Side-chain substitutions in a minibinder against hydrogenase 2 maturation endopeptidase

The target was hydrogenase 2 maturation endopeptidase from the Bacteroidota/Chlorobiota group, possibly a single domain of it, and the binder was a 65-residue miniprotein. Nothing was measured in a laboratory: every structure and outcome came from computational prediction.

Target sequence: MKNNALLIIGIGNEFRSDDAAGLIAARKIRQLNLNGADVIENNGDGADLIEKWTGREKVILIDAVLSGSEPGTIHKFTAPGSIKPSELFKFSTHLFSVPQAIYLSASLGNLPKELIVYGIEASSFGPGTHISEEVEIAVNNIVNLVKKII

Starting design: SKEEKMEEYLKELEELKKDKNATLKDAFKVFNYYYPLFVDEFDEEELEYFYQKFIEFLREKFFPQ

Modelled complex:
């Protein structure tokens, strides 16, 4: 039996500066109490990602990335079909488990019908509990995008 | 060597197959330990082999069809 509620997964590490962005976004979205959405947090555990998104029709991932773009840039990626490992390296220099989980799940045939990844370009993953201003603005923009989808 | 590390990886997957209490998280601990050791040394074909062996293991152990 499929769960038709939108699943939103915020991914990150709250003690690594901008790497908390996905977690903060998830917390802000959870506070909105939107009908038709389930919100969870993930610390980069690929097994948990696969277990949570199996059986879902639509999943939104929110994660921080370091890809060389300007901090605060919002990247959007939809995960259709099989993806080669070499293509995954382009988007995930510090959180390898997300692209790996997507690739493995696609190969196993349990990927959601629609998987959207919002990657927030980070300024730094250094030690600390504060996100940069550029990333905070991006987080708020993602929260507004999610409100429109529901 | 990368060949020795690959043999260790495959051996660990076989040991997990035998462990009836092994979880998907246990499997990912093995995968995540070896992946960084290979990512800079393997070409695309070798990385695909690394992934395919893990996928085969996952299908056999956790996702039988």
């Amino acid at each position: 039996m499929k769960n038709n509620a939108l699943l939103i997964i915020g991914i990150g590490n709250e003690f690594r500066s901008d790497d908390a962005a996905g977690l903060i976004a998830a917390r802000k979205i959870r506070q909105l109490n939107l009908n038709g959405a389930d919100v969870i947090e993930n610390n980069g555990d690929g097994a948990d990602l696969i277990e949570k998104w199996t059986g879902r029709e639509k999943v939104i991932l929110i994660d921080a990335v370091l890809s060389g773009s300007e901090p605060g840039t919002i990247h959007k990626f939809t995960a259709p079909g099989s993806i080669k490992p070499s293509e995954l390296f382009k988007f995930s220099t510090h959180l390898f488990s997300v692209p790996q989980a997507i690739y493995l799940s696609a190969s196993l045939g349990n990927l959601p019908k629609e998987l959207i990844v919002y990657g927030i370009e980070a300024s730094s993953f250094g030690p600390g509990t504060h996100i940069s201003e550029e990333v905070e603005i991006a987080v708020n923009n993602i929260v507004n995008l999610v409100k429109k989808i529901i | 060597s990368k060949e020795e590390k690959m043999e260790e990886y495959l051996k660990e997957l076989e040991e997990l197959k035998k462990d009836k209490n092994a979880t998907l998280k246990d499997a990912f601990k093995v995968f995540n330990y070896y992946y960084p050791l290979f990512v800079d040394e393997f070409d695309e074909e070798e990385l695909e082999y690394f992934y395919q062996k893990f996928i085969e293991f996952l299908r056999e152990k956790f996702f039988p069809q």

The starting design laid its second and third helices against a largely hydrophobic surface. From helix 2, L24 touched target A47 and E51, K25 formed a salt bridge with target D45, and F28 covered target G46, A47, I50 and L104. Binder F31 and Y35 met target Q100, with Y35 also reaching target F89. From helix 3, Y51, F54, I55 and L58 lined the target stretch from Q100 to L108, while R59 hydrogen-bonded to the backbone of target S107. In the following loop, F63 rested on target L108.

Each step was built on, and compared with, the best design so far, called the parent. Residues belong to the binder unless assigned to the target.

1. With K5→I and P36→D, the binder was predicted to grip the target better. Neither position, in helices 1 and 2 respectively, had a lasting target contact before or after, but Y51 gained a hydrogen bond to target Q100. Proline interrupts helical hydrogen bonding, so its removal may have steadied helix 2, although the two substitutions were not separated. Both were carried forward.

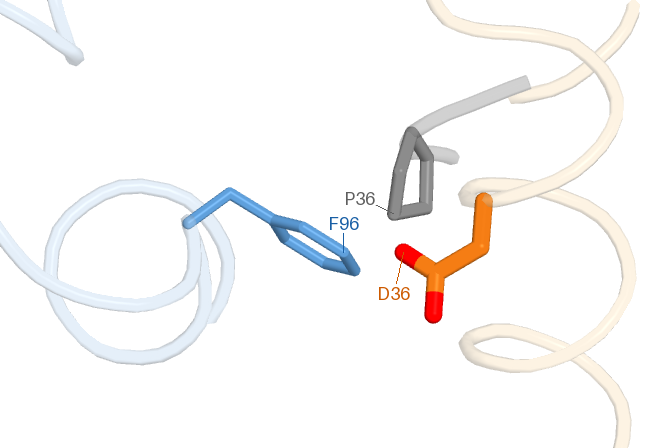
P36→D near target F96, with the old side chain in gray, the new one in orange and the target in blue. Only one of the repeated predictions is pictured each time, with dashes for its possible hydrogen bonds; a bond that most other predictions lack is treated as absent in the text.

2. In silico, the affinity of the F28→I, F54→L variant fell far below the parent's. F28 had covered target G46, A47, I50 and L104, and F54 had also leaned on that leucine. The variant had no reliable placement. Shrinking two aromatic residues around one target side chain may have removed too much packing.

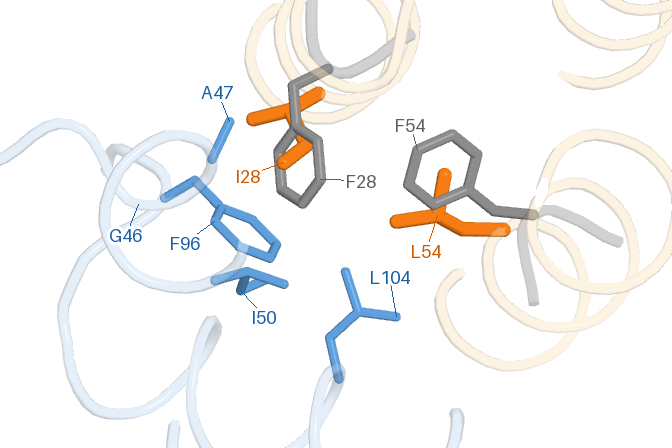
F28→I and F54→L with target G46, A47, I50, F96 and L104.

3. For N32→D, Y35→F and R59→K, predicted binding went down. In helix 2, N32 had rested on target F96, whereas D32 only grazed target Q100. F35 kept target F96 and added target F89. K59 lay against target L108 but lacked arginine's hydrogen bond to the target S107 backbone. That loss, or the new negative charge, may have outweighed contacts gained elsewhere with target P85, S86 and F89.

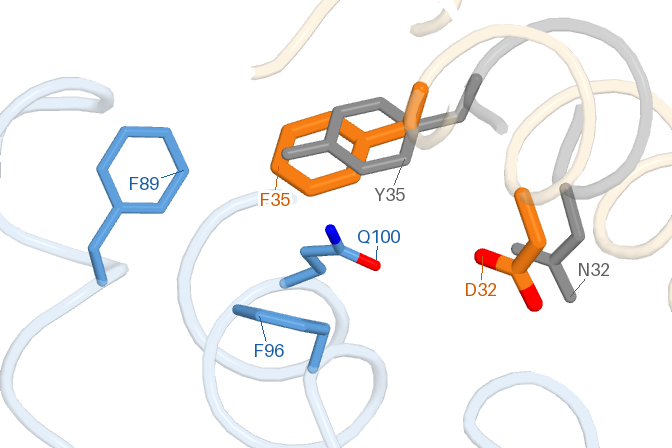
Y35→F and N32→D with target F89, F96 and Q100.

4. With L24→E, I55→D and R59→M, the modelled grip was much weaker, and no dependable binding arrangement emerged. L24 had contacted target A47, I50 and E51, and I55 target L104 and S107. Carboxylates probably suited these partly hydrophobic sites poorly, especially beside the target's glutamate, and methionine could not donate arginine's hydrogen bond.

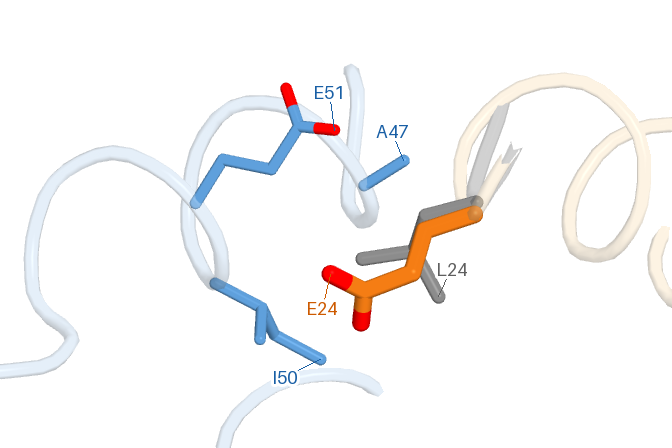
L24→E overlaid on the parent's pose, with target A47, I50 and E51.

5. The computed affinity of the F31→Y, I55→V variant declined. F31 had no persistent contact in this parent, and Y31 merely brushed target Q100. The shorter V55 kept target S107 but lost target L104, as did F54, while L58 picked up that leucine. Y51 switched its hydrogen bond from target Q100 to S107. Looser packing along helix 3 may have contributed, but either substitution could have been responsible.

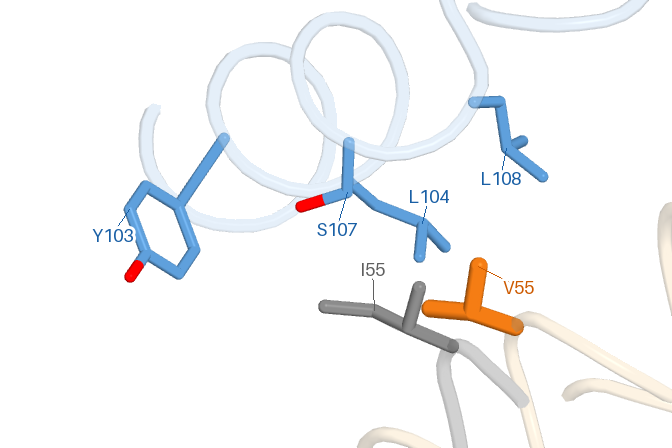
I55→V with target Y103, L104, S107 and L108.

6. For Y9→F and D36→P, predicted binding dropped sharply. Neither Y9, in helix 1, nor D36 had held a steady target contact, yet the variant could not be placed with confidence. Direct contacts did not explain this, though the result fitted the idea that proline disturbed helix 2.

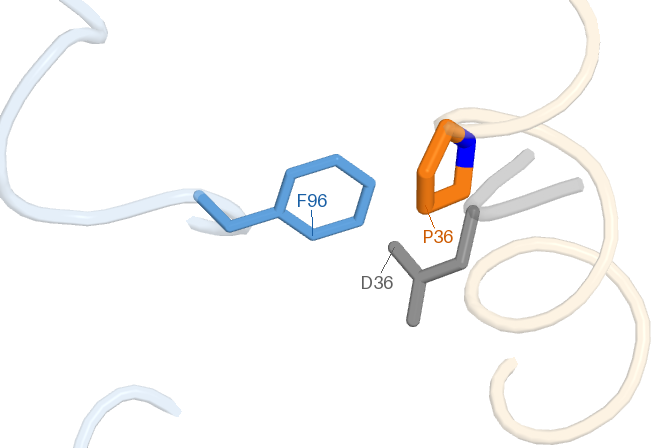
D36→P near target F96.

7. With F28→I, N32→M and D43→S, the binder was predicted to hold the target more tightly. Its pose shifted: I28 met target A47 and F96, giving up phenylalanine's contacts with target G46, I50 and L104. M32 kept target F96, and loop position 43 still had no regular partner. Y51 moved its hydrogen bond from target Q100 to S107, and I55 gained target L108. Flexible, nonpolar methionine plausibly suited the aromatic ring better than asparagine. F28→I had also appeared in step 2, so its companions evidently mattered. All three substitutions entered the parent.

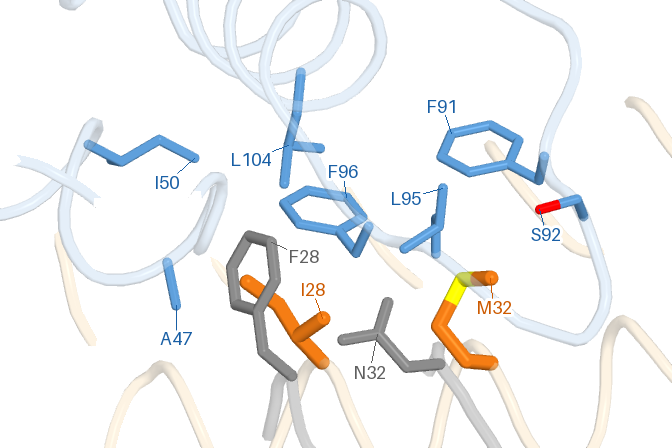
F28→I and N32→M with target A47, I50, F96, L104 and nearby residues.

8. In silico, the M32→G, Y35→W, I55→Q variant lost a great deal of affinity and had no trustworthy pose. Glycine removed the side chain touching target F96 and tends to destabilize helices. Glutamine put a polar group where I55 had met target S107 and L108, and tryptophan enlarged a residue with no steady contact. Any of these could have hurt.

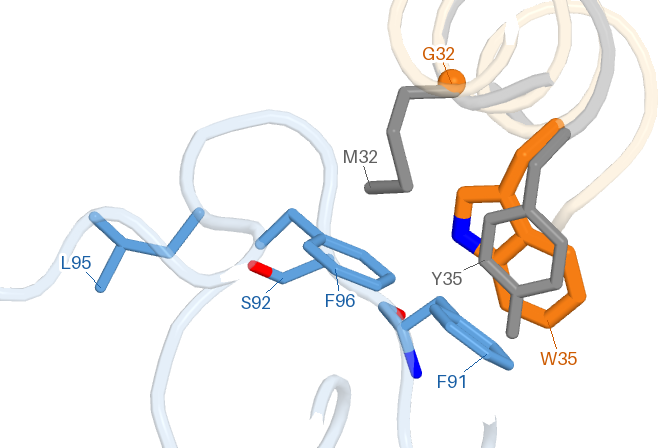
Y35→W and M32→G overlaid on the parent's pose, with target F91, S92, L95 and F96.

9. For Y35→W, I55→W and F63→N, expected binding fell steeply, leaving the complex's geometry uncertain. Tryptophan may have been too bulky at position 35, or at 55 against target S107 and L108. Asparagine, meanwhile, replaced the ring that had bridged target I50 and L108 with a small polar group.

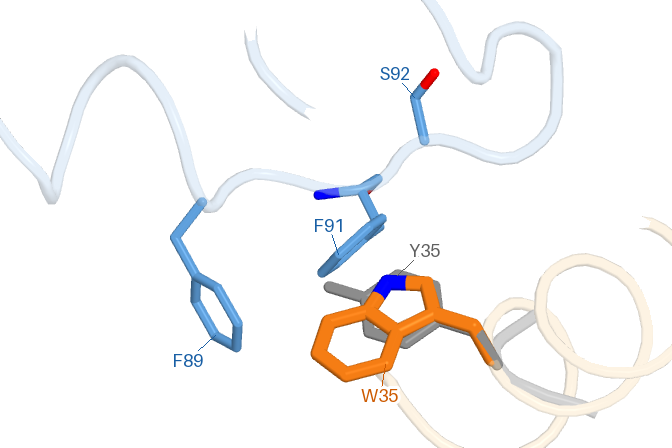
Y35→W overlaid on the parent's pose, with target F89, F91 and S92.

10. With K25→Q, I28→V and D36→P, the predicted grip was far worse. Q25 traded the salt bridge with target D45 for a hydrogen bond and lost target A47. V28 also lost that alanine, keeping only target F96. Position 36 touched target T93 as either residue, so any cost from proline probably lay in the helix backbone.

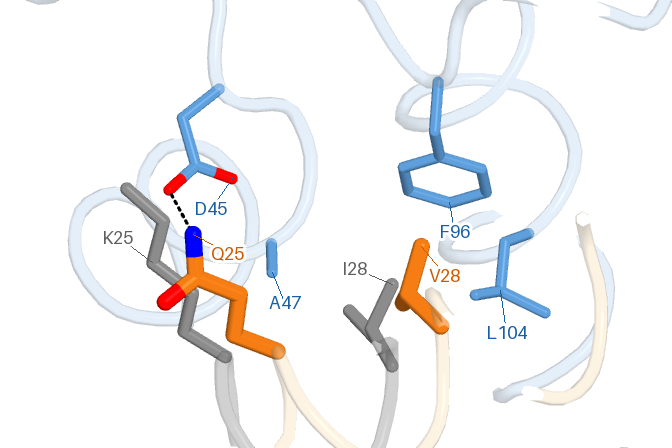
I28→V and K25→Q with target D45, A47, F96 and L104.

11. The modelled affinity of the K25→R, Y35→R, F63→L variant declined greatly. R25 preserved lysine's contacts, including the salt bridge. R35 gained packing against target F89 and hydrogen bonds to the backbone of target F89 and F91. However, L63 lost target I50 and only skimmed target L108. The missing ring was a plausible cause, although confining a charged arginine at an interface can also be costly.

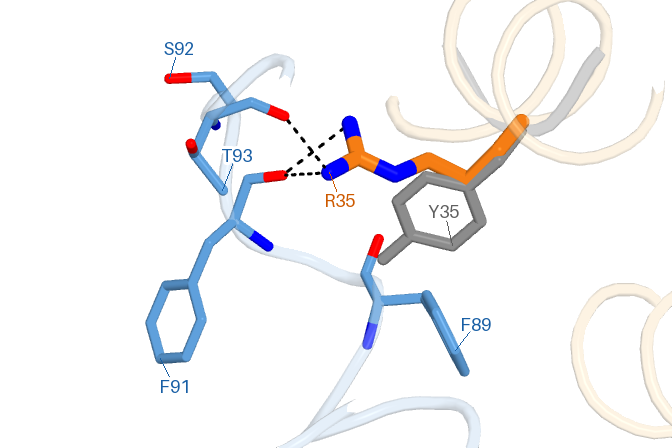
Y35→R with the parent overlaid on the variant's pose, showing target F89, F91, S92 and T93.

12. For L24→K, M32→K and F54→E, predicted binding went far down, with no convincing placement. The original residues had contacted target I50 and E51, target F96, and target L104, respectively. Although K24 might have paired with the target's glutamate, burying three charges at largely nonpolar sites was probably too expensive.

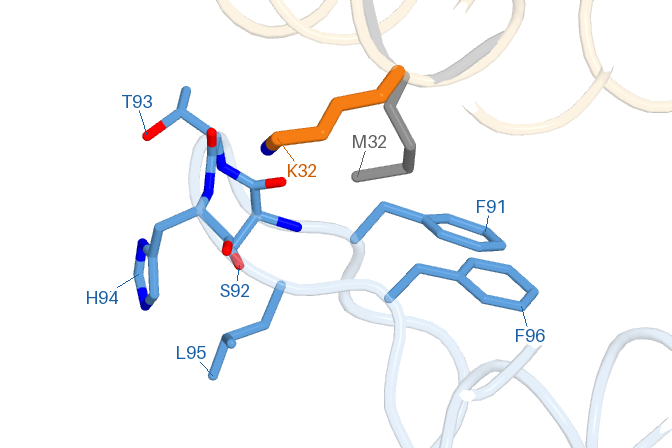
M32→K overlaid on the parent's pose, with target F91 through F96.

13. With L24→I and F31→L, the binder was expected to grip much less well. I24 made only glancing contact with target I50 and E51, where leucine had packed. L31 gained target F89, whereas F31 had lacked a regular partner. Isoleucine branches closer to the backbone than leucine and may have fitted less well despite its identical size.

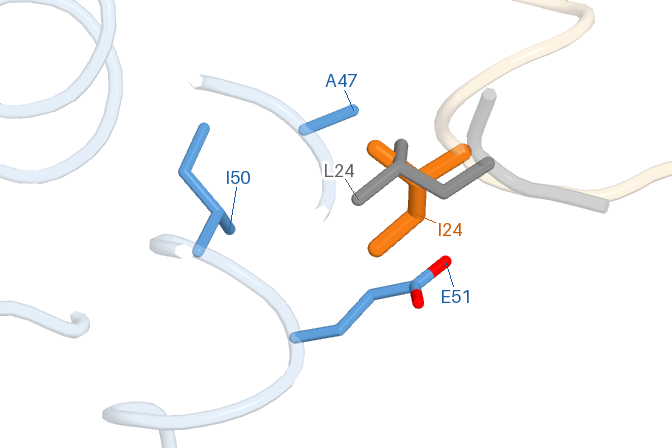
L24→I with target A47, I50 and E51.

14. In silico, the F31→V, M32→Y, I55→F variant's affinity sank well below the parent's, and its pose was unresolved. Rigid rings may have crowded the sites where M32 met target F96 and I55 met target S107 and L108. F31 had no steady target contact, but shrinking it could have disturbed the binder's own packing.

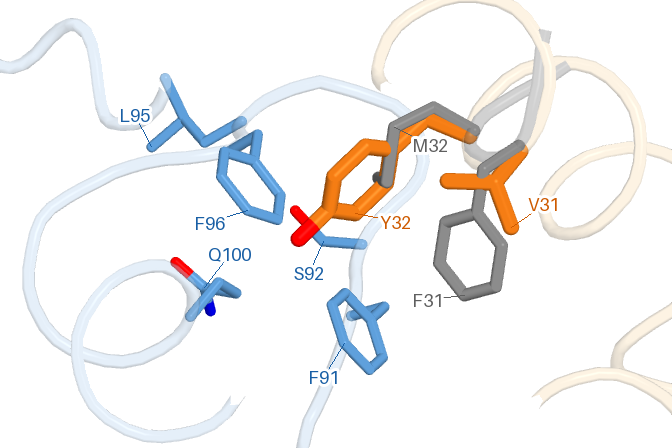
M32→Y and F31→V overlaid on the parent's pose, with target F91, S92, L95, F96 and Q100.

15. For L24→M and F31→A, computed binding dropped heavily. M24 kept target I50 and E51 and added target A47, while A31 and F50 both gained target F89. Y51 left target L104 and reached target L88. These contacts did not readily explain so large a loss; removing the F31 ring may have altered how the helices sat together.

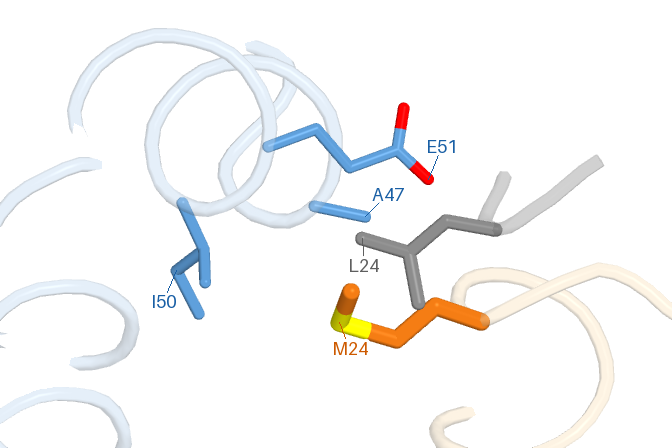
L24→M with target A47, I50 and E51.

16. With L24→Y, K25→W and F63→W, the predicted hold was far weaker, and no reliable complex emerged. All three residues grew, at sites facing target A47, I50, E51 and L108, and tryptophan could not keep the salt bridge to target D45. Crowding and the lost charge pair were both plausible causes.

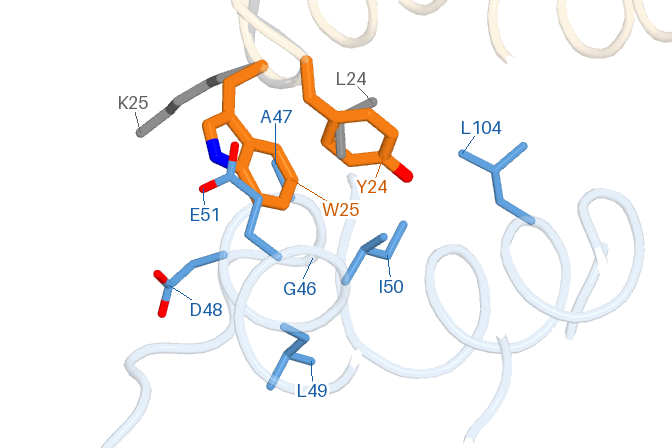
K25→W and L24→Y overlaid on the parent's pose, with target G46 through E51 and L104.

17. The computed affinity of the Y33→K, I55→V variant improved over the parent's. Position 33, in helix 2, had no lasting target contact either way, and V55 kept target S107 while losing target L108, so the contacts did not explain the gain. Lysine may have favored the helix or complemented the binder's many acidic residues. Since I55→V had accompanied a decline in step 5, valine could not be called beneficial by itself. Both substitutions were kept.

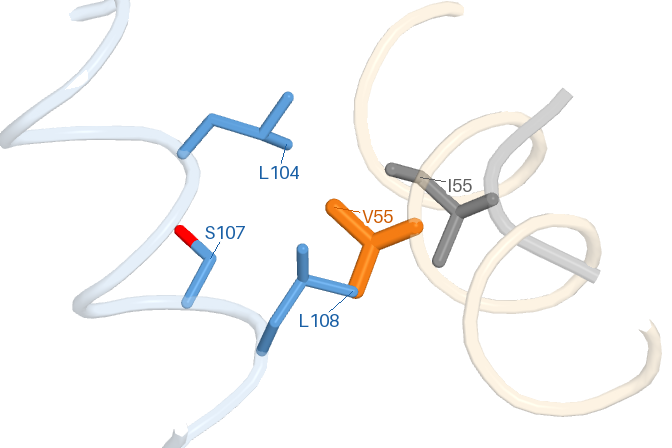
I55→V with target L104, S107 and L108.

18. For F31→Y and L47→M, predicted binding fell sharply. In this parent F31 lay against target F89, and Y31 did too. In helix 3, L47 had grazed target S86, while M47 had no steady partner. Such small contact changes left the loss unexplained. Tyrosine at 31 had also accompanied the decline in step 5, suggesting that its hydroxyl was poorly accommodated.

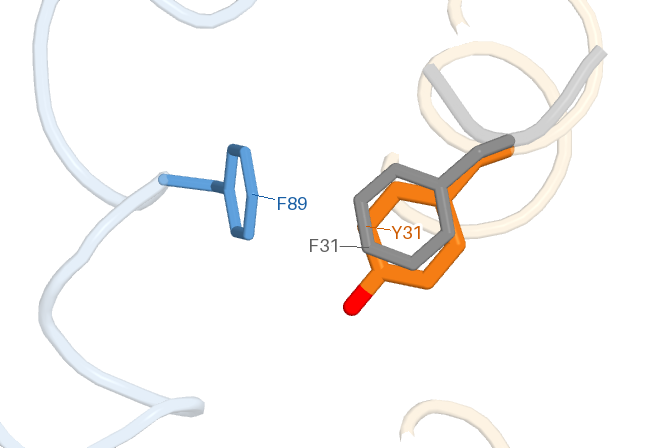
F31→Y with target F89.

The best design overall came from step 17. It carried K5→I, F28→I, N32→M, Y33→K, P36→D, D43→S and I55→V, had a confidently modelled interface, and was predicted to bind far better than the starting design.

Final design: SKEEIMEEYLKELEELKKDKNATLKDAIKVFMKYYDLFVDEFSEEELEYFYQKFVEFLREKFFPQ

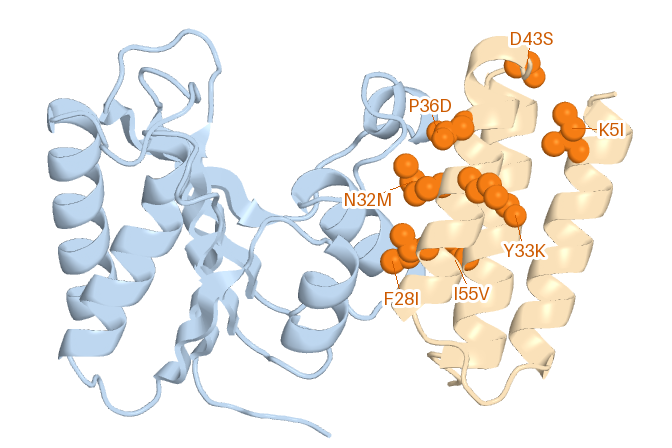
The whole final complex, with the target in pale blue, the binder in pale orange and side chains that differ from the start as orange spheres.

Against this target, the predictions favored a closely fitted hydrophobic face supported by a few polar links. On helix 2, that meant leucine at 24 against target I50 and E51, a positive charge at 25 for target D45, and medium-sized nonpolar residues at 28 and 32 around target F96. F31, M32 and Y35 gathered around target F89, with Y35 hydrogen-bonding to the backbone of target F89 and K90.

On helix 3 and the following loop, the favored set was Y51, F54, L58 and F63 over target L104 and L108, with a compact valine or isoleucine at 55. Y51 and R59 supplied hydrogen bonds to target S107, the latter to its backbone.

Because substitutions always came in groups, the warnings remain inferences. The predictions argued against proline at 36, charges at 24, 32, 54 or 55, large rings at 55, and replacing L24, F31 or F63, even with similar residues. Extra contacts alone did not ensure better predicted binding, and every improvement included a position with no steady target contact, so the residues supporting the binding face may have mattered too.